User: The target is a DUF4936 domain-containing protein from Betaproteobacteria.

Target sequence: MPCSYYIYYRVDLATAAASEARIRELLTAVLKTTGVRGRLMKKRNEPNLWMEVYENVANEAKFEWELAEAVEHLKVQELLLPGTPRHIECFQPQ

Starting nanobody: QVQLQESGGGLVQAGGSLRLSCAASGRTSYIYFDGWFRQAPGKEREFVAAIEVPGGKTYDADSVKGRFAISRDNAKNTVYLQMNSLKPEDTAVYYCAAIELDYGDGGRVLLSYWGQGTQVTVSS

Structure prediction before any mutation:
Amino acid sequence: MPCSYYIYYRVDLATAAASEARIRELLTAVLKTTGVRGRLMKKRNEPNLWMEVYENVANEAKFEWELAEAVEHLKVQELLLPGTPRHIECFQPQ
Amino acid sequence: QVQLQESGGGLVQAGGSLRLSCAASGRTSYIYFDGWFRQAPGKEREFVAAIEVPGGKTYDADSVKGRFAISRDNAKNTVYLQMNSLKPEDTAVYYCAAIELDYGDGGRVLLSYWGQGTQVTVSS
Repeated sequence: MPCSYYIYYRVDLATAAASEARIRELLTAVLKTTGVRGRLMKKRNEPNLWMEVYENVANEAKFEWELAEAVEHLKVQELLLPGTPRHIECFQPQ
Repeated sequence: QVQLQESGGGLVQAGGSLRLSCAASGRTSYIYFDGWFRQAPGKEREFVAAIEVPGGKTYDADSVKGRFAISRDNAKNTVYLQMNSLKPEDTAVYYCAAIELDYGDGGRVLLSYWGQGTQVTVSS
């Protein structure tokens, strides 16, 4: 049963260019290990709120492990505005 | 906090069977996966199988589909990998793994845990 993942968080705008580069490395790493192509989106009129979107994930377990490992390896938590979380939501089709 | 202990590895002839076990402790999450990965010398770590807890949905890598079966004993907090029709290509260190969904500060956070690994060697 495919699931789509919506992952959002706030970044520090002072380092946004470097942070975007590292998130694009994350998207590349996840694509390599899972075959799932992600997208980075930024909230309109709220430029420090970013969203990664990964749609139609068939093997949810493998995807979540590979994503967690890539986030750790790339130190993605360091990009976040201090004291704010990286939220992960999963939605399934009707 | 989650601690994972594998057992059941060893040497087996091609066509044979082994059953791996992984006992888990320290688990407090609401929704998570238990699973197995493997790593052969000189190769990348490879997903093998997983089971969703508590729902019981299973996932298999194509390379082991029909030959390996993952199952879980909820009372013992133990996950099993039944490996049948073993091939020399299945030779690897097998790692028990868990992924935890932590609903901390306003969101779902993924945390991964790994065991130390158990060697499986399949001879011709």

The structures and binding changes here are computed predictions of each variant's interface, not measurements.

Numbering each chain sequentially, is the S112->M version a better binder than the starting baseline?

Model: No, it's predicted to be a poorer binder. The binder's S112, in CDR3, hydrogen bonds to E69 on a target helix. Methionine is longer and lacks the hydroxyl for that bond, but the variant has no reliable pose, so the cause is uncertain. The baseline stays.

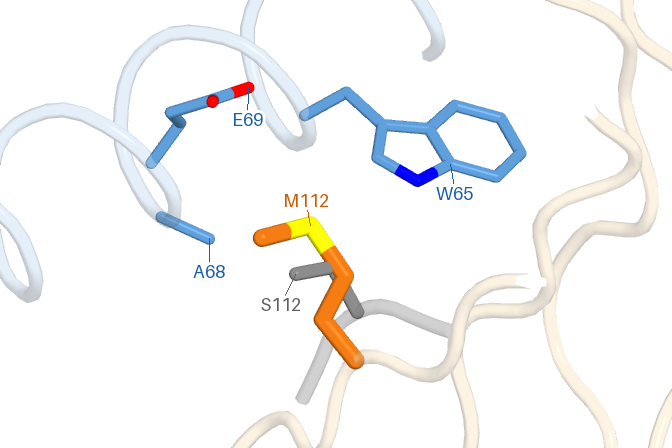
S112->M, with the old side chain in gray, the new one in orange and the target's W65, A68 and E69 in blue. The close-ups each come from a single predicted structure, whose polar contacts are dashed; the description keeps to bonds found in a majority of the models.

User: How would G35->Q change the binder's engagement with the target?

Model: It's expected to weaken engagement, so G35 stays. This CDR1 glycine just grazes the target's W65. The variant can't be placed with confidence, but a plausible reading is that there is little room for a side chain beside that large ring.

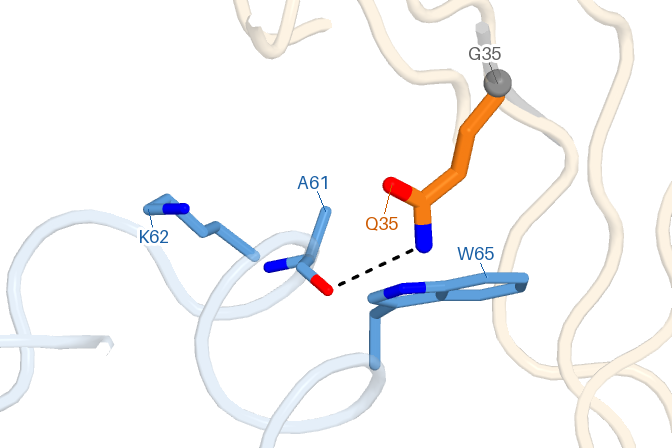
G35->Q with the target's A61, K62 and W65.

User: I'm thinking about Y59->H for the binder. Worth it?

Model: Probably not; binding is predicted to fall. The binder's Y59, in CDR2, rests against the target's N59, E60 and A61, where a loop enters the helix, and hydrogen bonds to E60. No dependable pose emerges with histidine, whose smaller, more polar ring may cover this patch less well. The baseline is unchanged.

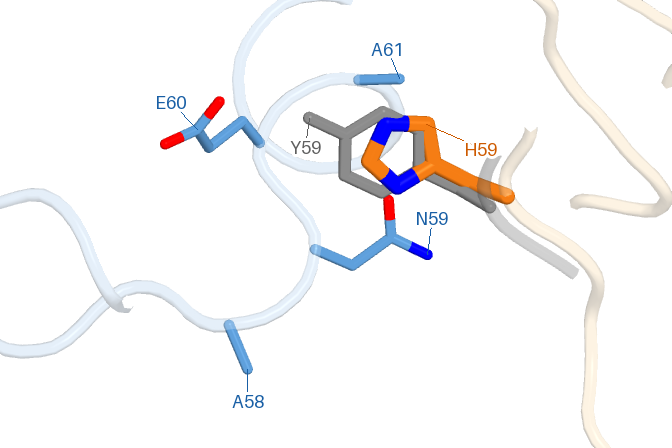
Y59->H with the target's A58, N59, E60 and A61.

User: Does F33->N make a better binder than the baseline?

Model: No, the prediction is a poorer one, and F33 stays. This CDR1 ring lies across the target's E60, A61, E64 and W65. The variant's placement is uncertain, but a small polar amide probably can't replace such a broad nonpolar surface.

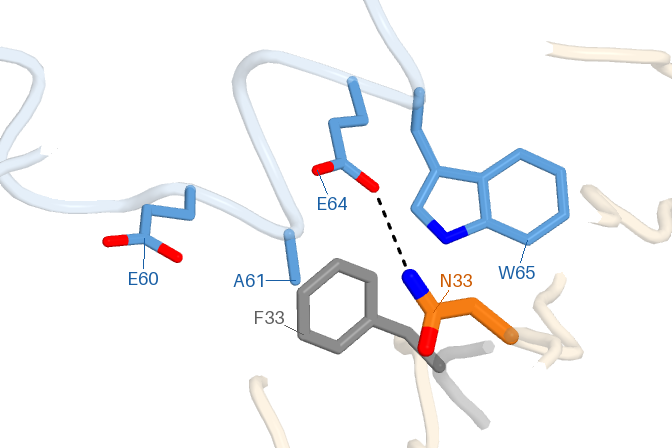
F33->N with the target's E60, A61, E64 and W65.

User: What would G107->L do to engagement?

Model: It leaves predicted engagement about the same. The binder's G107, in CDR3, only brushes the target's H87, and leucine instead brushes Q77, L80, T84 and P85. Trading one glancing touch for others seems to add little, and the change isn't kept.

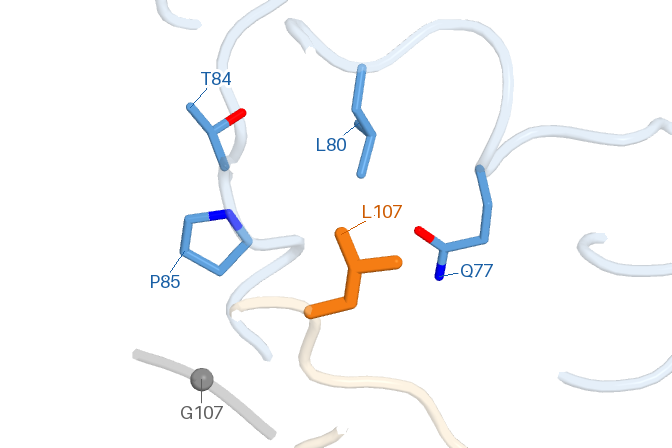
G107->L with the target's Q77, L80, T84 and P85, the old binder laid onto the new pose.

User: Is G35->W worth making?

Model: Probably not; a large fall in binding is predicted. The glycine's light touch on the target's W65 gives way to a variant with no trustworthy pose. Tryptophan is bulkier than glutamine and fares worse, which supports the inference that space is tight here. G35 remains.

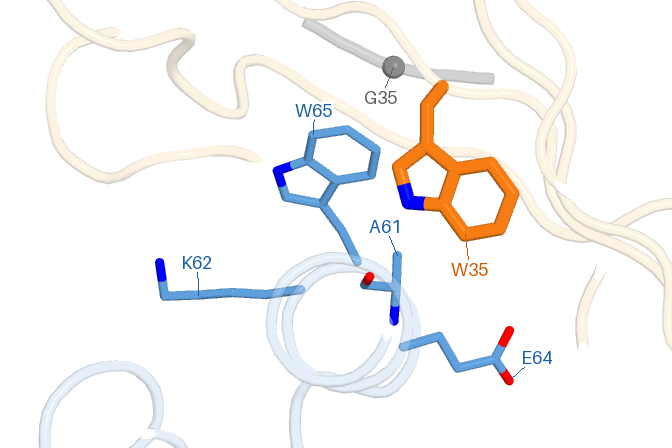
G35->W with the target's A61, K62, E64 and W65.

User: Is the version with both F33->L and I99->P a better binder than the baseline?

Model: No, it's predicted to be far poorer, and neither change is kept. The binder's F33 and its CDR3 residue I99 both press on the target's W65, and the variant has no settled pose. Leucine gives up the flat ring, while proline removes a backbone NH and may distort CDR3. Because they come together, the loss can't be assigned to either.

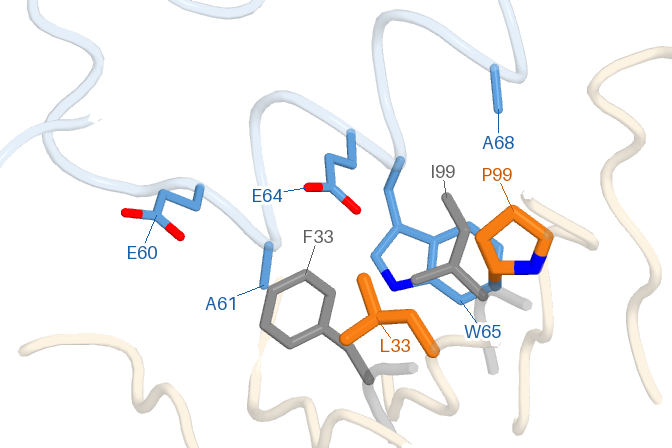
F33->L and I99->P with the target's E60, A61, E64, W65 and A68.

User: How would F33->D affect engagement?

Model: It weakens engagement in the prediction, so the baseline holds. Aspartate removes the ring that covers the target's E60, A61, E64 and W65, and would put a negative charge near acidic side chains. The pose is unresolved, but since neutral asparagine also loses, the missing ring may be explanation enough.

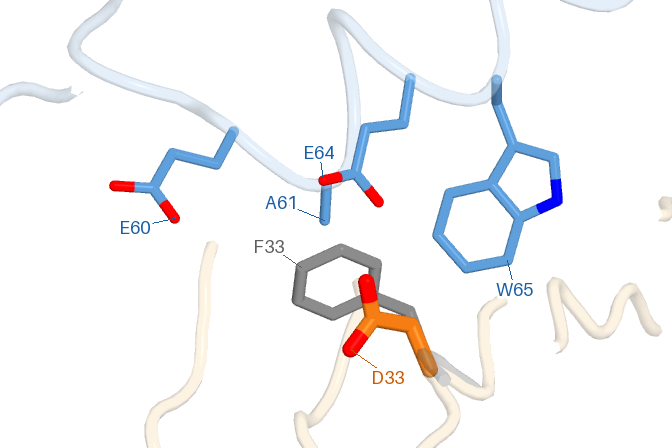
F33->D with the target's E60, A61, E64 and W65.

User: What about S112->P? Worth it?

Model: Probably, yes. A gain in binding is predicted. The binder trades serine's hydrogen bond to the target's E69 for proline's packing against A68. That bond is evidently dispensable, so its loss alone is unlikely to explain the methionine result. A compact ring may fit the small A68 better than a long chain does, and may also steady CDR3. This variant becomes the baseline.

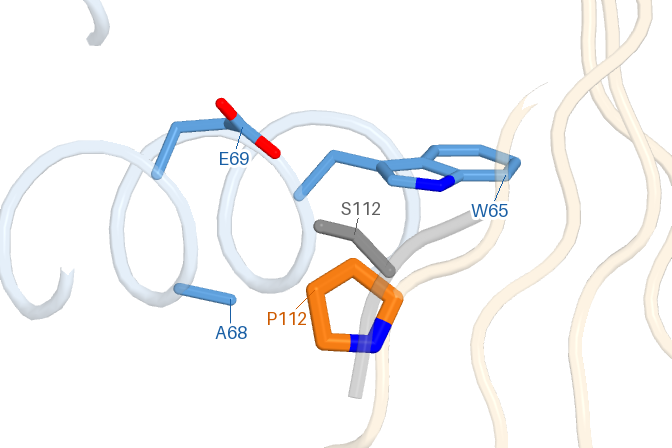
S112->P with the target's W65, A68 and E69.

User: Is the F33->Y version a better binder than this baseline?

Model: No, it's modelled as a poorer binder. Tyrosine hydrogen bonds to the target's E64 and still meets A61 and E64, but no longer packs against E60 or W65. The binder also loses Y59's hydrogen bond to E60, A98's backbone hydrogen bond to W65 and I99's contact with E64. Accommodating the hydroxyl apparently disturbs the surrounding fit, so F33 is retained.

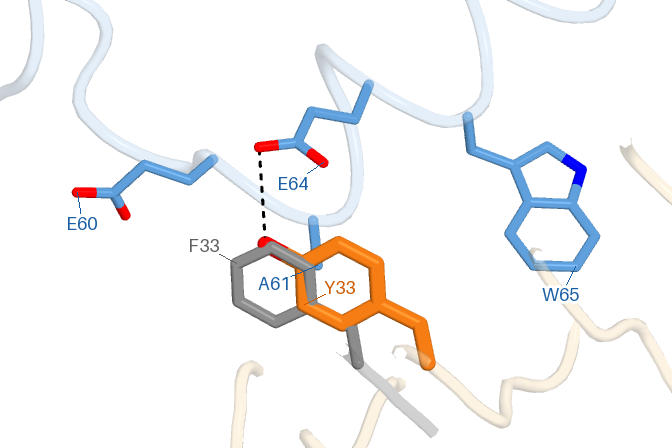
F33->Y with the target's E60, A61, E64 and W65.

User: How does A50->V change engagement?

Model: It's predicted to weaken engagement sharply. The binder's A50, in CDR2, sets its methyl group against the target's W65. Valine yields no convincing pose; although also nonpolar, its branched side chain probably crowds the ring. The baseline keeps A50.

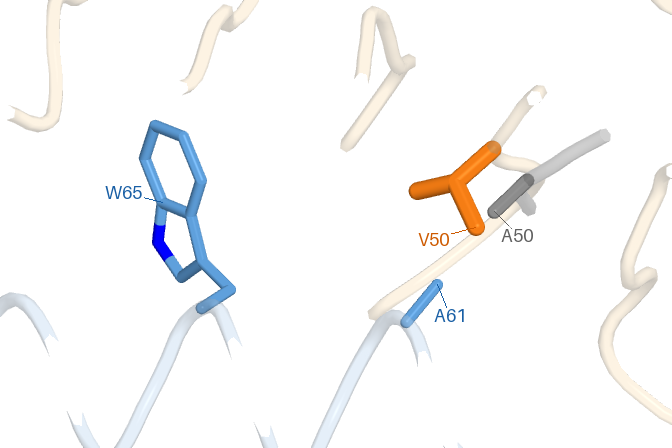
A50->V with the target's A61 and W65.

User: I'm considering Y32->K. Is it worthwhile?

Model: Not for binding; essentially no change is expected. The binder's Y32, in CDR1, has no lasting target contact, whereas lysine packs against the target's E64 and forms a salt bridge with it. The binder's P112 also reaches E69. However, its Y59 and A98 lose their hydrogen bonds to E60 and W65, and its I99 leaves E64. Gains and losses seem to cancel, and the change isn't adopted.

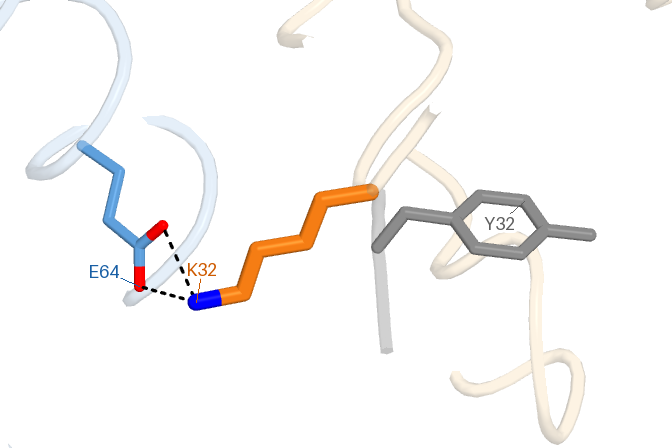
Y32->K with the target's E64.

User: Do Y59->N and L101->I together give a better binder than the baseline?

Model: No, a poorer one is predicted, and both are dropped. The binder's new asparagine touches only the target's N59, giving up the packing on E60 and A61 and the hydrogen bond to E60. The salt bridge from the binder's K57 to E60 goes too. Its CDR3 position 101 makes no consistent contact before or after, which points toward position 59, though this variant doesn't separate the changes.

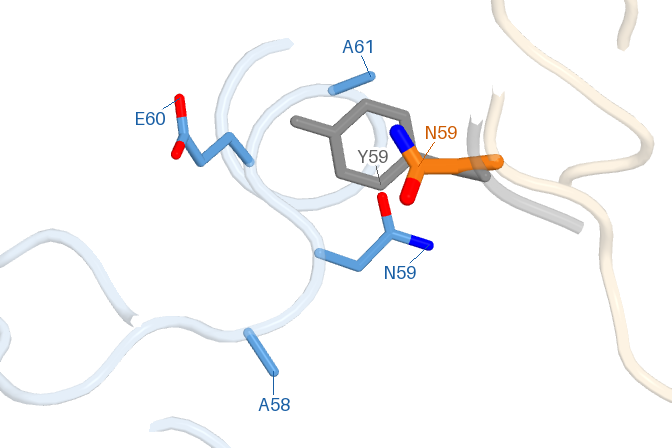
Y59->N with the target's A58, N59, E60 and A61.

User: What does Y59->T alone do to engagement?

Model: It weakens computed engagement, so the baseline stands. Threonine scarcely reaches the target's N59, leaves E60 and A61 behind, and again costs the binder's K57 its salt bridge with E60. With histidine and asparagine, this suggests that smaller side chains can't span the patch, even if they can form hydrogen bonds.

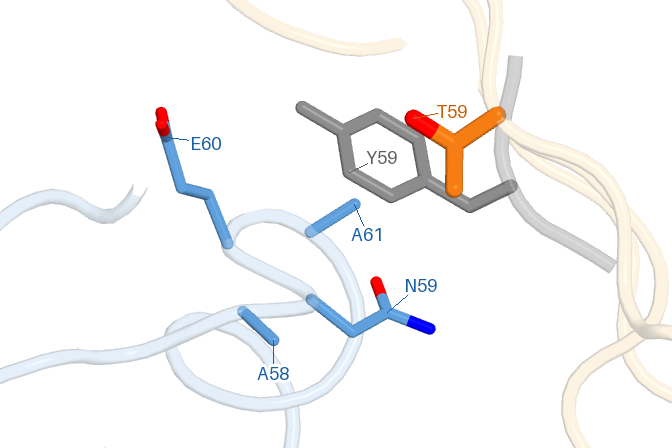
Y59->T with the target's A58, N59, E60 and A61.

User: Would L110->R be worth it?

Model: Probably, yes; binding is predicted to improve. The binder's L110, in CDR3, packs between the target's helix residue E64 and strand residue I88. Arginine keeps that packing and adds a salt bridge with E64, so its long stem and charged tip appear to suit this partly greasy, partly acidic spot. The gain comes despite lost salt bridges from the binder's R45 to E66 and its K57 to E60. R110 joins P112 in the baseline.

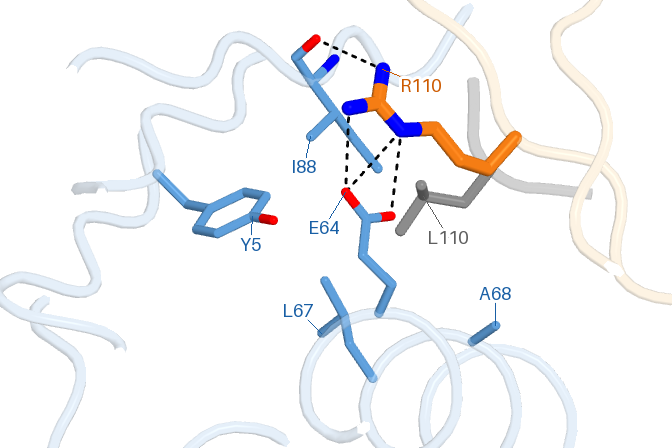
L110->R with the target's Y5, E64, L67, A68 and I88.

User: Is the version with A50->K and D105->L a better binder than that baseline?

Model: No, it's expected to be much poorer, and neither change is carried forward. The binder's A50 sits against the target's W65, while D105, in CDR3, has no stable contact. The variant has no credible pose. Lysine crowding W65 would fit the valine result, but a contribution from D105->L can't be excluded.

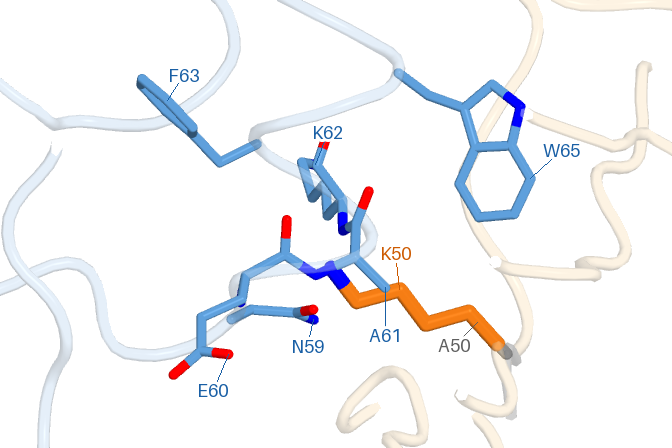
A50->K with target residues N59 through W65, the variant laid onto the earlier design's pose.

User: How would Y59->W with D105->S change engagement?

Model: The pair is predicted to strengthen engagement. Tryptophan keeps tyrosine's packing on the target's N59, E60 and A61 and adds a hydrogen bond to the backbone of A58. The binder's K57 also regains its salt bridge with E60. A large ring with an NH donor plausibly suits a patch that smaller residues cover poorly. The binder's position 105 stays out of steady contact, but neither change is tested alone, so the credit belongs to the pair. Both enter the baseline.

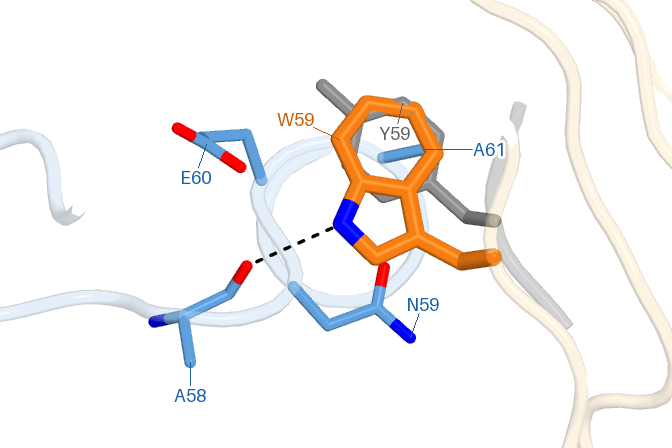
Y59->W with the target's A58, N59, E60 and A61.

User: I'm thinking about V109->R. Worth it?

Model: Probably not; predicted binding drops. The binder's V109, in CDR3, skims the target's P85, R86 and H87, while arginine finds no steady partner. The neighboring binder residue R108 loses its backbone-to-backbone hydrogen bond with I88 and its packing on E89. The binder's R45 regains its salt bridge with E66, but that apparently doesn't make up for loosening CDR3 from the target's strand. V109 stays.

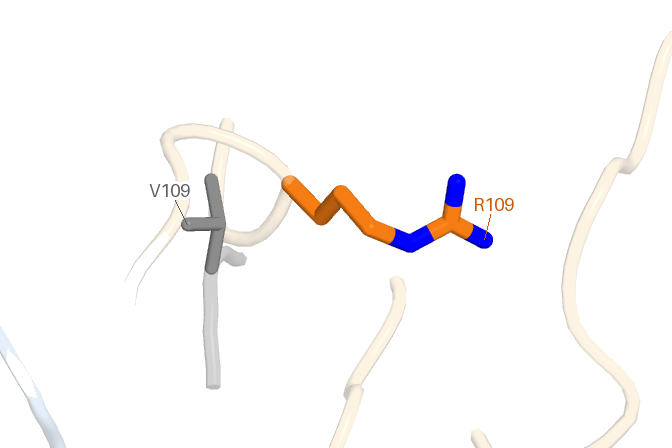
V109->R, with the old binder laid onto the new pose and no target residue close enough to be drawn.

User: Does the G107->I version bind better than the baseline?

Model: No, it's predicted to bind less well, so G107 stays. Glycine here lightly touches the target's I88, whereas isoleucine packs against G83 and P85, and the binder's R45 gains a salt bridge with E69. Yet the binder's R108 loses its backbone bond to I88 and its contacts with H87 and E89. Leucine was neutral on an earlier baseline, so bulk alone is an unlikely cause. Isoleucine's branching next to the backbone may bend the loop away from the strand.

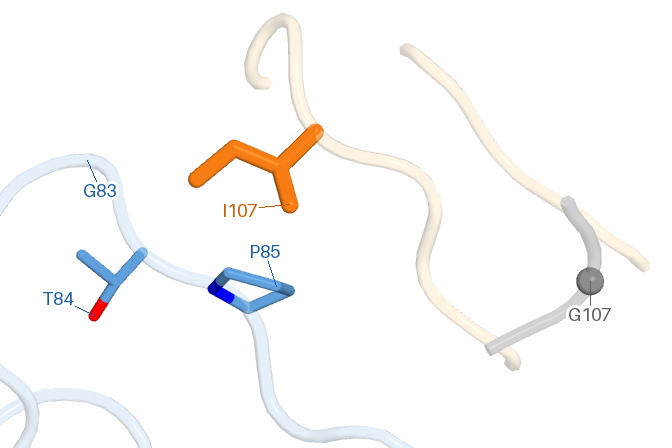
G107->I with the target's G83, T84 and P85, the old binder laid onto the new pose.

User: Which design is best overall?

Model: The one carrying S112->P, L110->R, Y59->W and D105->S. Its predicted binding is far better than the starting nanobody's, with moderate confidence in the modelled interface.

Final sequence: QVQLQESGGGLVQAGGSLRLSCAASGRTSYIYFDGWFRQAPGKEREFVAAIEVPGGKTWDADSVKGRFAISRDNAKNTVYLQMNSLKPEDTAVYYCAAIELDYGSGGRVRLPYWGQGTQVTVSS

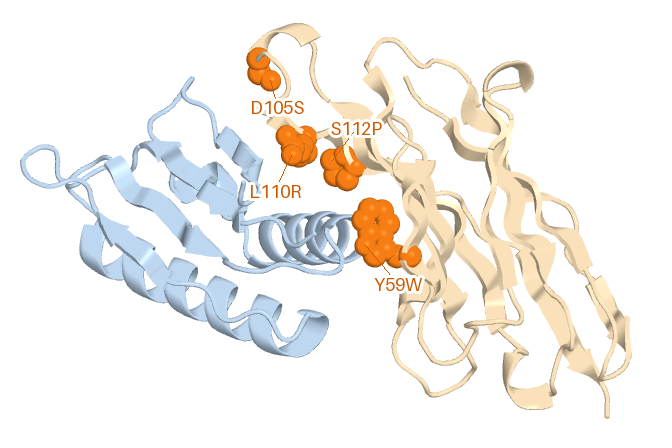
The whole final complex, with the target in pale blue, the binder in pale orange and the side chains that differ from the start as orange spheres.

User: What does this target want from a binder?

Model: The predictions favor a close, nonpolar fit around W65 on the target's helix. The binder's F33, F37, A50, A97, I99 and W114 surround it, and A98's backbone hydrogen bonds to it. Position 33 does best as phenylalanine, and positions 35 and 50 as the small glycine and alanine.

At the start of that helix, they favor a large aromatic at binder position 59, with tryptophan in the best design. Beside it, the binder's F47 rests on the target's N59 and K62, and its K57 pairs with E60. Further along, they favor arginine at binder position 110, packing on I88 while pairing with E64, and a compact proline at 112 against A68. They also favor keeping the binder's R108 backbone bonded to I88 on the target's strand.

They disfavor added bulk beside W65, smaller side chains at binder positions 33 and 59, and changes that pull CDR3 off the strand. A new salt bridge or hydrogen bond is no guarantee of a predicted gain: those that accompany improvements here also preserve the residue's existing packing.